# A minibinder against a transporter from Gammaproteobacteria

The starting design was a 63-residue helical minibinder that met its target, a gammaproteobacterial transporter, with two helices and a loop. Every structure and verdict here came from computation, with no affinity measured.

Target sequence: MNNADQPQPLTAEQPKNPLHGFTLEQILNSLLSHYGGYPALAAQIKIKCFIENPSVKSSLKFLRKTPWARTEVETLFIRLRLYR

Starting design: SPLEDEIEDIISKILDKVHARYPQYWPAMLAEADRQGIENLTDLEGFKKFYPIIKATIKEKEQ

In silico complex, binder last:
């Protein structure tokens, strides 16, 4: 299982890991719902795949191969408490 | 375009290395990029502006 398809390493945060049970797709869709679409999400996380011809499919492809961007997406999801 | 996608991949790999090497400075680098109005970190235009921010932040923080 590669890093893009694995659950996050849960070393110090296992009992209170807010990402537990959420796929990356669910996290992305929650952010899109919160912001009302890609333009506002792109203002928060400034990457090309959110700016130019954005789609959930292309966003997931990029995020799975790009650890820094995936971390930004997951951190924003946690900061906004969208796991609740 | 295929060329633009390849450039994005290269830039993204560079940024992965920066993030992995300087995780403690990464938020400051992003904050300064926001302050300077960089709207795309992963195209060539934005990376040309972001690279100097990366260098300056490392220099400032490691004084």
């Amino acid at each position: 299982m590669n890093n893009a398809d694995q659950p996050q390493p849960l070393t110090a945060e296992q009992p209170k890991n807010p990402l537990h049970g959420f796929t990356l797709e669910q996290i992305l869709n929650s952010l899109l719902s919160h912001y009302g679409g890609y333009p506002a999400l792109a203002a928060q996380i400034k990457i090309k795949c959110f700016i130019e011809n954005p789609s959930v499919k292309s966003s997931l492809k990029f995020l799975r191969k790009t650890p820094w961007a995936r971390t930004e997406v997951e951190t924003l999801f946690i900061r906004l408490r969208l796991y609740r | 375009s295929p060329l633009e996608d390849e450039i994005e991949d290269i830039i993204s790999k560079i940024l992965d290395k920066v993030h992995a090497r300087y995780p403690q400075y990464w938020p400051a680098m992003l904050a300064e990029a926001d302050r300077q109005g960089i709207e795309n970190l992963t195209d060539l235009e934005g990376f040309k502006k972001f690279y100097p921010i990366i260098k300056a932040t490392i220099k400032e923080k490691e004084q």

Along binder helix 1, Glu8 and Ser12 lay against the target's Phe62, while Leu15, Asp16 and His19 gathered around its Trp68. From helix 2, Trp26 reached the target's Trp68 and Glu72, and Asp34 formed a salt bridge with its Lys46. The binder's loop, from Asn40 to Thr42, ran alongside target residues Lys46 to Lys48.

## Helix 1 and the loop

The first mutant combined S12N and N40D, and was predicted to be a large improvement. Ser12 had rested on the target's Phe62; Asn12 also reached Thr66 and hydrogen-bonded to Trp68. In the loop, Asp40 kept its predecessor's contacts with the target's Lys48 and Ile51 and added a hydrogen bond to the Lys48 backbone. The salt bridge to that lysine passed from binder Asp5 to Glu8. Either swap could have driven the gain, and both entered the working design.

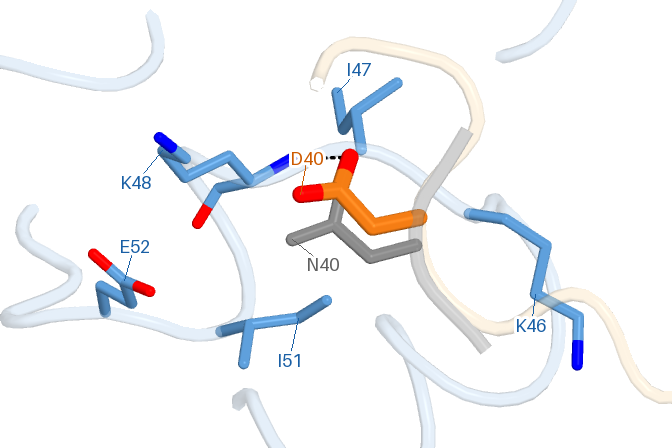
N40D beside target Lys46, Lys48 and Ile51, with the old side chain gray, the new one orange and target residues blue. In every panel, a dashed line is a polar contact in that particular model; the text goes by what most predictions agree on, which may be fewer bonds.

With N12L and D16L in helix 1, the complex was expected to be far less stable. The model could not place this mutant reliably. Asn12 had hydrogen-bonded to the target's Trp68, and Asp16 to that residue's backbone. Leucine side chains can do neither, a plausible reason for the loss.

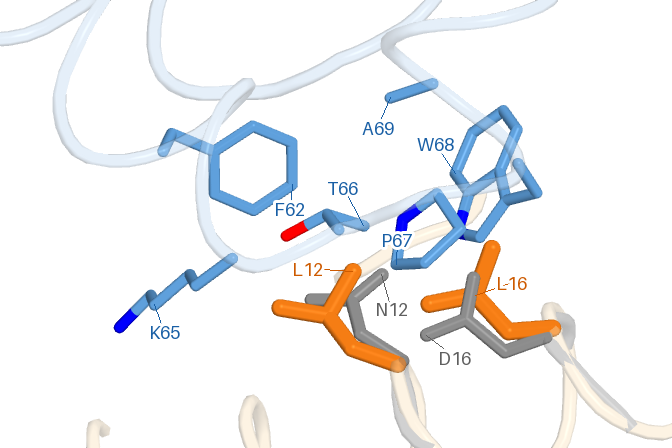
N12L and D16L, overlaid on the earlier pose, near target Phe62, Pro67 and Trp68.

The computed affinity with D40W fell far below that of the working design. Tryptophan spread across the target's Lys46, Ile47, Lys48 and Ile51, but gave up the hydrogen bond to the Lys48 backbone. Next door, binder Leu41 lost its backbone pairing with the target's Lys46 and its contact with Trp68. The bulky ring probably pushed the loop out of position.

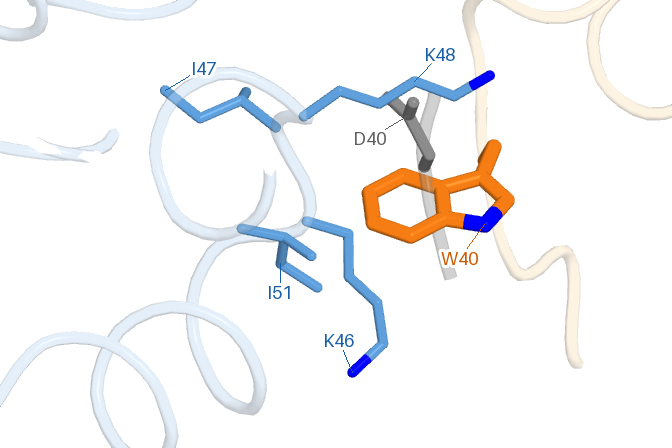
D40W beside target Lys46, Ile47, Lys48 and Ile51.

## The rim of the interface

Together, E6K, R21K and E39K yielded a binder predicted to be tighter. Positions 6 and 21, in helix 1, made no lasting target contact before or after. Loop residue 39 grazed the target's Lys46 and Ile51 in both forms, and as lysine also brushed Ile47. These contacts did not explain the gain, but all three swaps were carried forward.

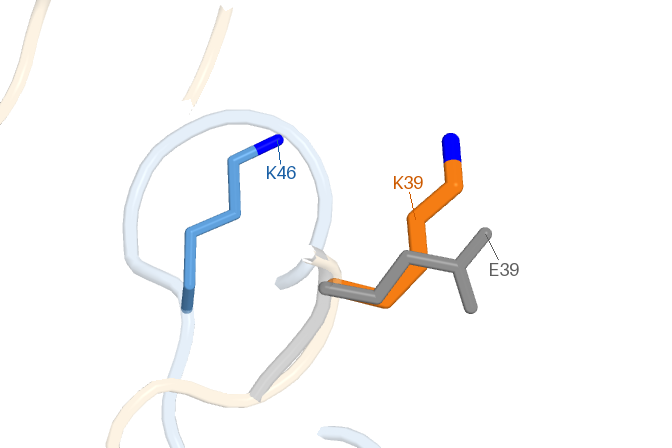
E39K near target Lys46.

K39D, on its own, was likely a major setback. Aspartate still only skimmed the target's Lys46 and Ile51, leaving little in the contacts to account for the result. An acid near a target lysine might have seemed attractive, but proximity did not produce a salt bridge.

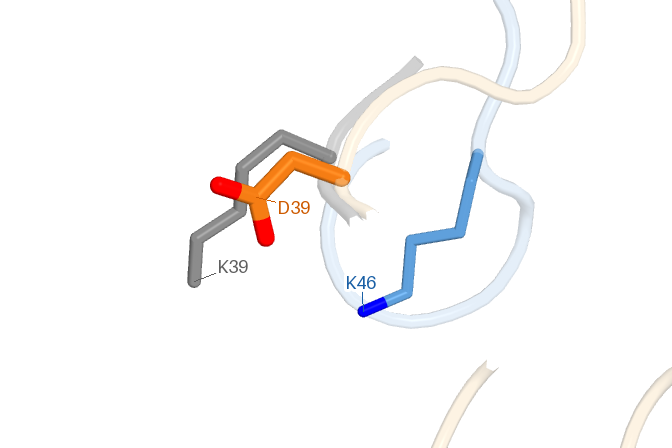
K39D near target Lys46.

## Helix 2 and its neighbours

Once the binder acquired L30V, the modelled complex was more stable. Leu30, in helix 2, had leaned on the target's Glu72, whereas the shorter valine only brushed Lys46. Binder His19 now touched Glu72 and took over the hydrogen bond to it from Trp26, while Asp34 settled against the target's Lys46. The loop gave up Leu41's contact with target Trp68 and Thr42's hydrogen bond to the Lys48 backbone. Trimming the side chain apparently let its neighbours fit better, and Val30 joined the working design.

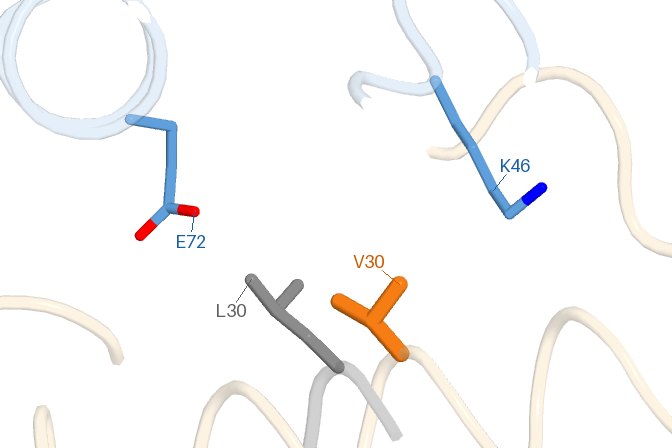
L30V with target Lys46 and Glu72.

The predicted affinity with N12H and K39E trailed the working design's badly. His12 kept contact with the target's Phe62 but lost Thr66 and the hydrogen bond to Trp68, perhaps because a rigid ring could not match the amide's geometry. Position 39 stayed peripheral, but given the K39D result, its acid could also have contributed.

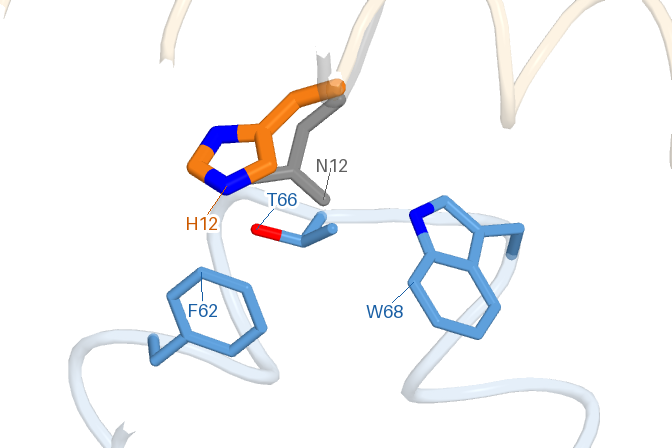
N12H beside target Phe62, Thr66 and Trp68.

D34N in helix 2 and T42V in the loop gave what was computed to be a much looser binder. Asp34 had paired with the target's Lys46; neutral Asn34 hydrogen-bonded to Lys65 instead. Thr42 had rested on the target's Ile47, but Val42 met Arg64. Such different partners suggested that the binder had shifted, possibly for want of the salt bridge.

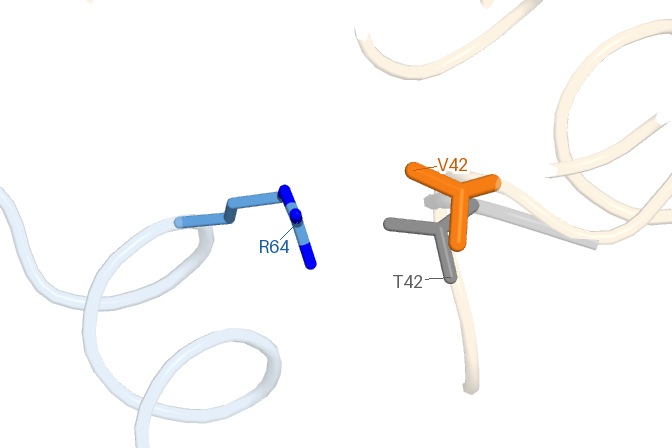
T42V near target Arg64, with the old binder overlaid on the new pose.

## Around the target's Trp68 and Lys48

H19F, in helix 1, was predicted to be a severe setback. His19 had nestled against the target's Trp68, Thr71 and Glu72, hydrogen-bonding to the glutamate. With phenylalanine, no dependable binding arrangement emerged. An aromatic ring alone was seemingly not enough without histidine's polar nitrogens.

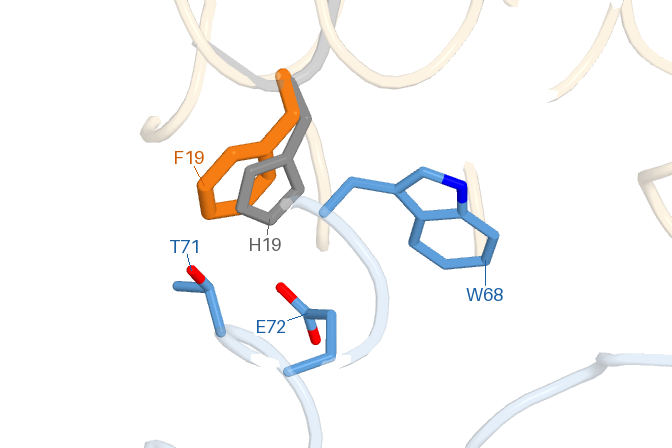
H19F, overlaid on the earlier pose, beside target Trp68, Thr71 and Glu72.

With L15F and D40T, the complex was expected to be about as stable as before. Phe15 lay against the target's Trp68, as leucine had. Thr40 still touched the target's Lys48, but lacked the salt bridge and backbone hydrogen bond that Asp40 made there, as well as the Ile51 contact. Binder Thr42 regained its bond to the Lys48 backbone, which may have compensated. Neither swap was kept.

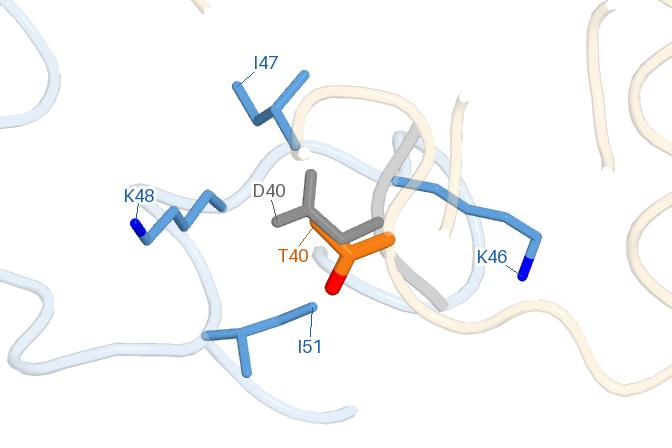
D40T beside target Lys46, Ile47, Lys48 and Ile51.

The modelled affinity with E8P, L15I and H19E fell well short of the working design's, and the mutant's placement was uncertain. Each swap carried a chemical risk. Proline could distort helix 1 and could not replace Glu8's salt bridge to the target's Lys48. Isoleucine changed the shape offered to target Trp68, and Glu19 would set an acid against target Glu72.

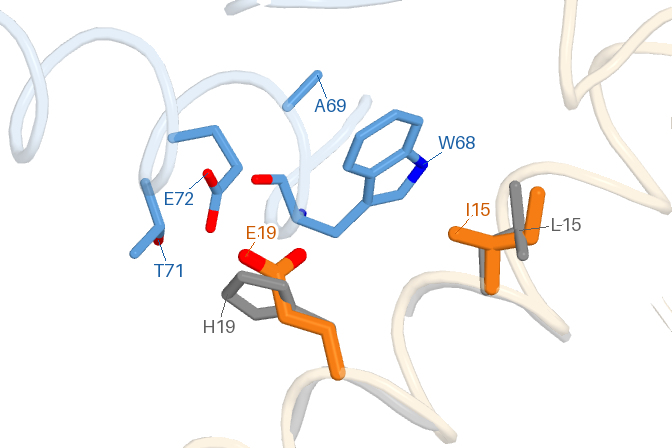
L15I and H19E, overlaid on the earlier pose, near target Trp68, Thr71 and Glu72.

D43S, applied to the loop, yielded a binder predicted to be roughly equivalent to the working design. Both aspartate and serine made only glancing contact with the target's Lys48, so this charge appeared dispensable. The working design kept Asp43.

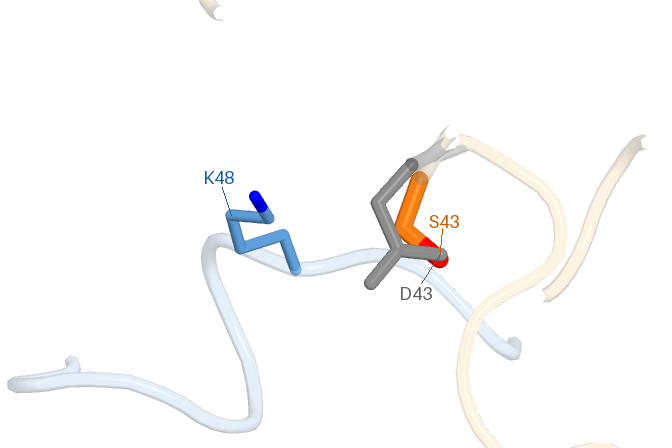
D43S near target Lys48.

The combination of K6E, D16N and H19F was likely a large step backward. Position 6 remained out of contact. Asp16 had touched the target's Pro67 and Trp68 and hydrogen-bonded to the Trp68 backbone, whereas Asn16 met only Thr66. Phe19 lay against the target's Pro67, Trp68 and Thr71 but lost Glu72. Since H19F had already fared poorly alone, the cost of the other swaps remained unclear.

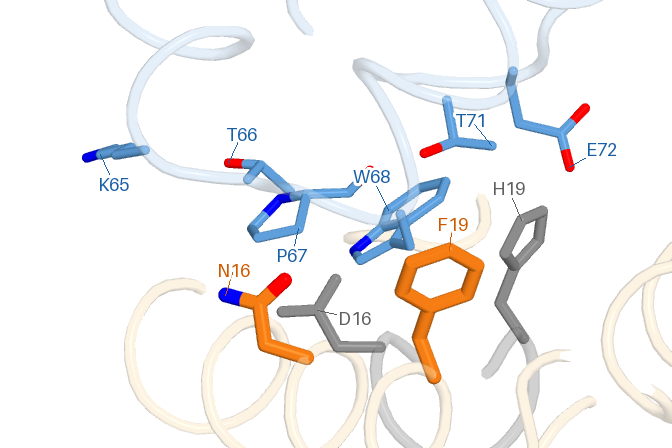
D16N and H19F among target Thr66, Pro67, Trp68, Thr71 and Glu72.

## Facing the target's Lys46, Glu72 and Phe62

When the binder took on D34W, the computed complex was far less stable, and its geometry could not be trusted. Tryptophan removed the salt bridge from helix 2 to the target's Lys46 and added considerable bulk. Alongside the mutant carrying D34N, this suggested that the charge mattered.

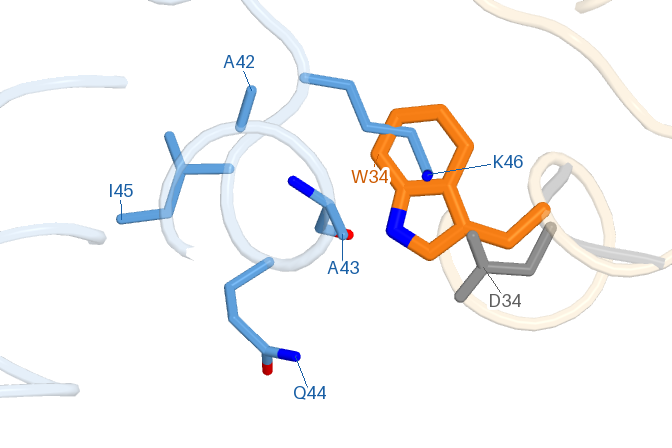
D34W, overlaid on the earlier pose, near target Ala43 and Lys46.

The affinity expected from H19I lagged far behind that of the working design. Again the model found no convincing way to seat the binder. Isoleucine offered neither a flat ring for the target's Trp68 nor a hydrogen bond for Glu72, and that bond was something no replacement tried here could supply as histidine did.

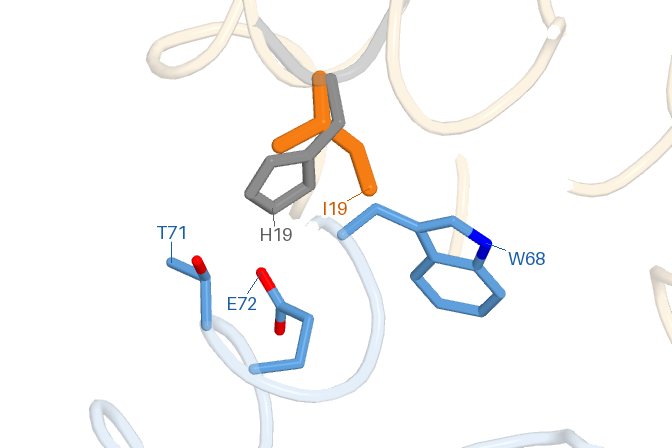
H19I, overlaid on the earlier pose, beside target Trp68, Thr71 and Glu72.

L15N and W26R together produced a much weaker binder in the prediction. Both new residues still touched the target's Trp68, and Arg26 turned a simple contact with its Glu72 into a salt bridge. However, binder Asn12 lost its hydrogen bond to Trp68, and His19 no longer sat snugly against Glu72. The new charge pair probably could not repay the loss of hydrophobic cover around the target's tryptophan.

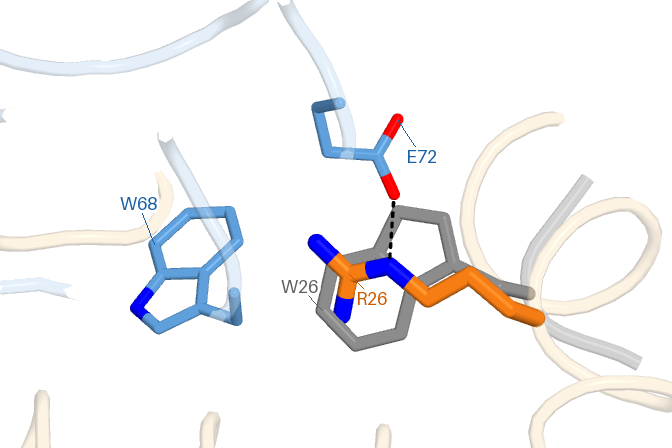
W26R beside target Trp68 and Glu72.

E8T with N12A, both in helix 1, was predicted to be a substantial setback. Thr8 merely grazed the target's Lys48 and Phe62, without the glutamate's salt bridge. Ala12 kept Phe62 and hydrogen-bonded to target Trp68 through its backbone, but no longer reached Thr66. Both side chains may have been too short to do their predecessors' work.

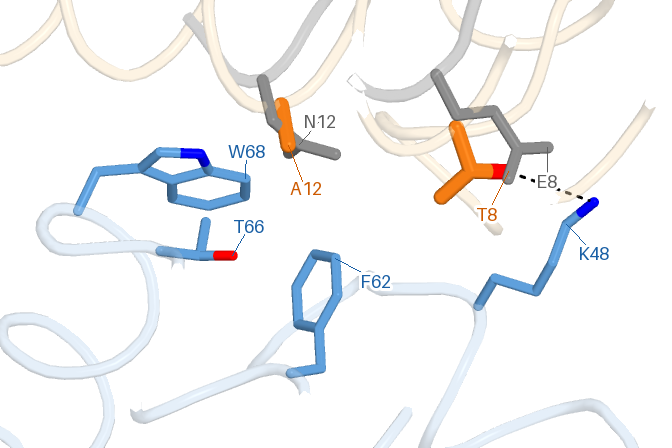
E8T and N12A near target Lys48, Phe62, Thr66 and Trp68.

## What the target wants

The best design carried E6K, S12N, R21K, L30V, E39K and N40D. Its predicted binding was far better than the starting design's, and its interface was modelled with confidence.

Final design: SPLEDKIEDIINKILDKVHAKYPQYWPAMVAEADRQGIKDLTDLEGFKKFYPIIKATIKEKEQ

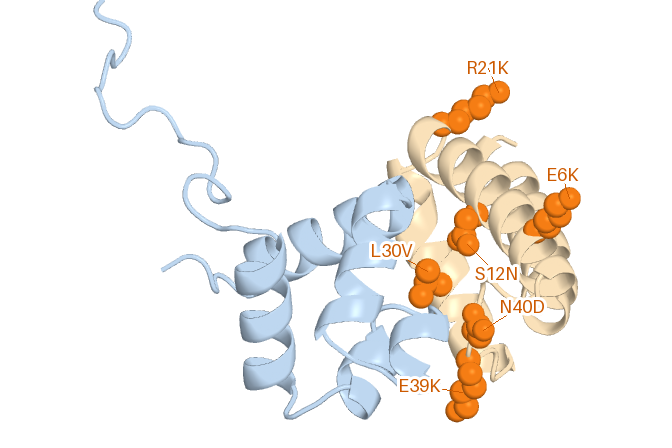
The final complex, with the target pale blue, the binder pale orange and side chains changed from the start as orange spheres.

The predictions favored surrounding the target's Trp68 with hydrophobic side chains at binder positions 15 and 26, and with hydrogen bonds from Asn12 and Asp16, though these positions were changed only in combinations. They clearly preferred histidine at 19, linking target Trp68 to Glu72, and valine over leucine at 30.

They also favored acids at binder positions 8 and 34, facing the target's Lys48 and Lys46, and a compact polar residue at 40 that left Leu41 paired with the Lys46 backbone. Position 43 tolerated serine. The things to avoid were tryptophan at 34 or 40, aspartate at 39, and nonpolar replacements for the hydrogen-bonding side chains of helix 1.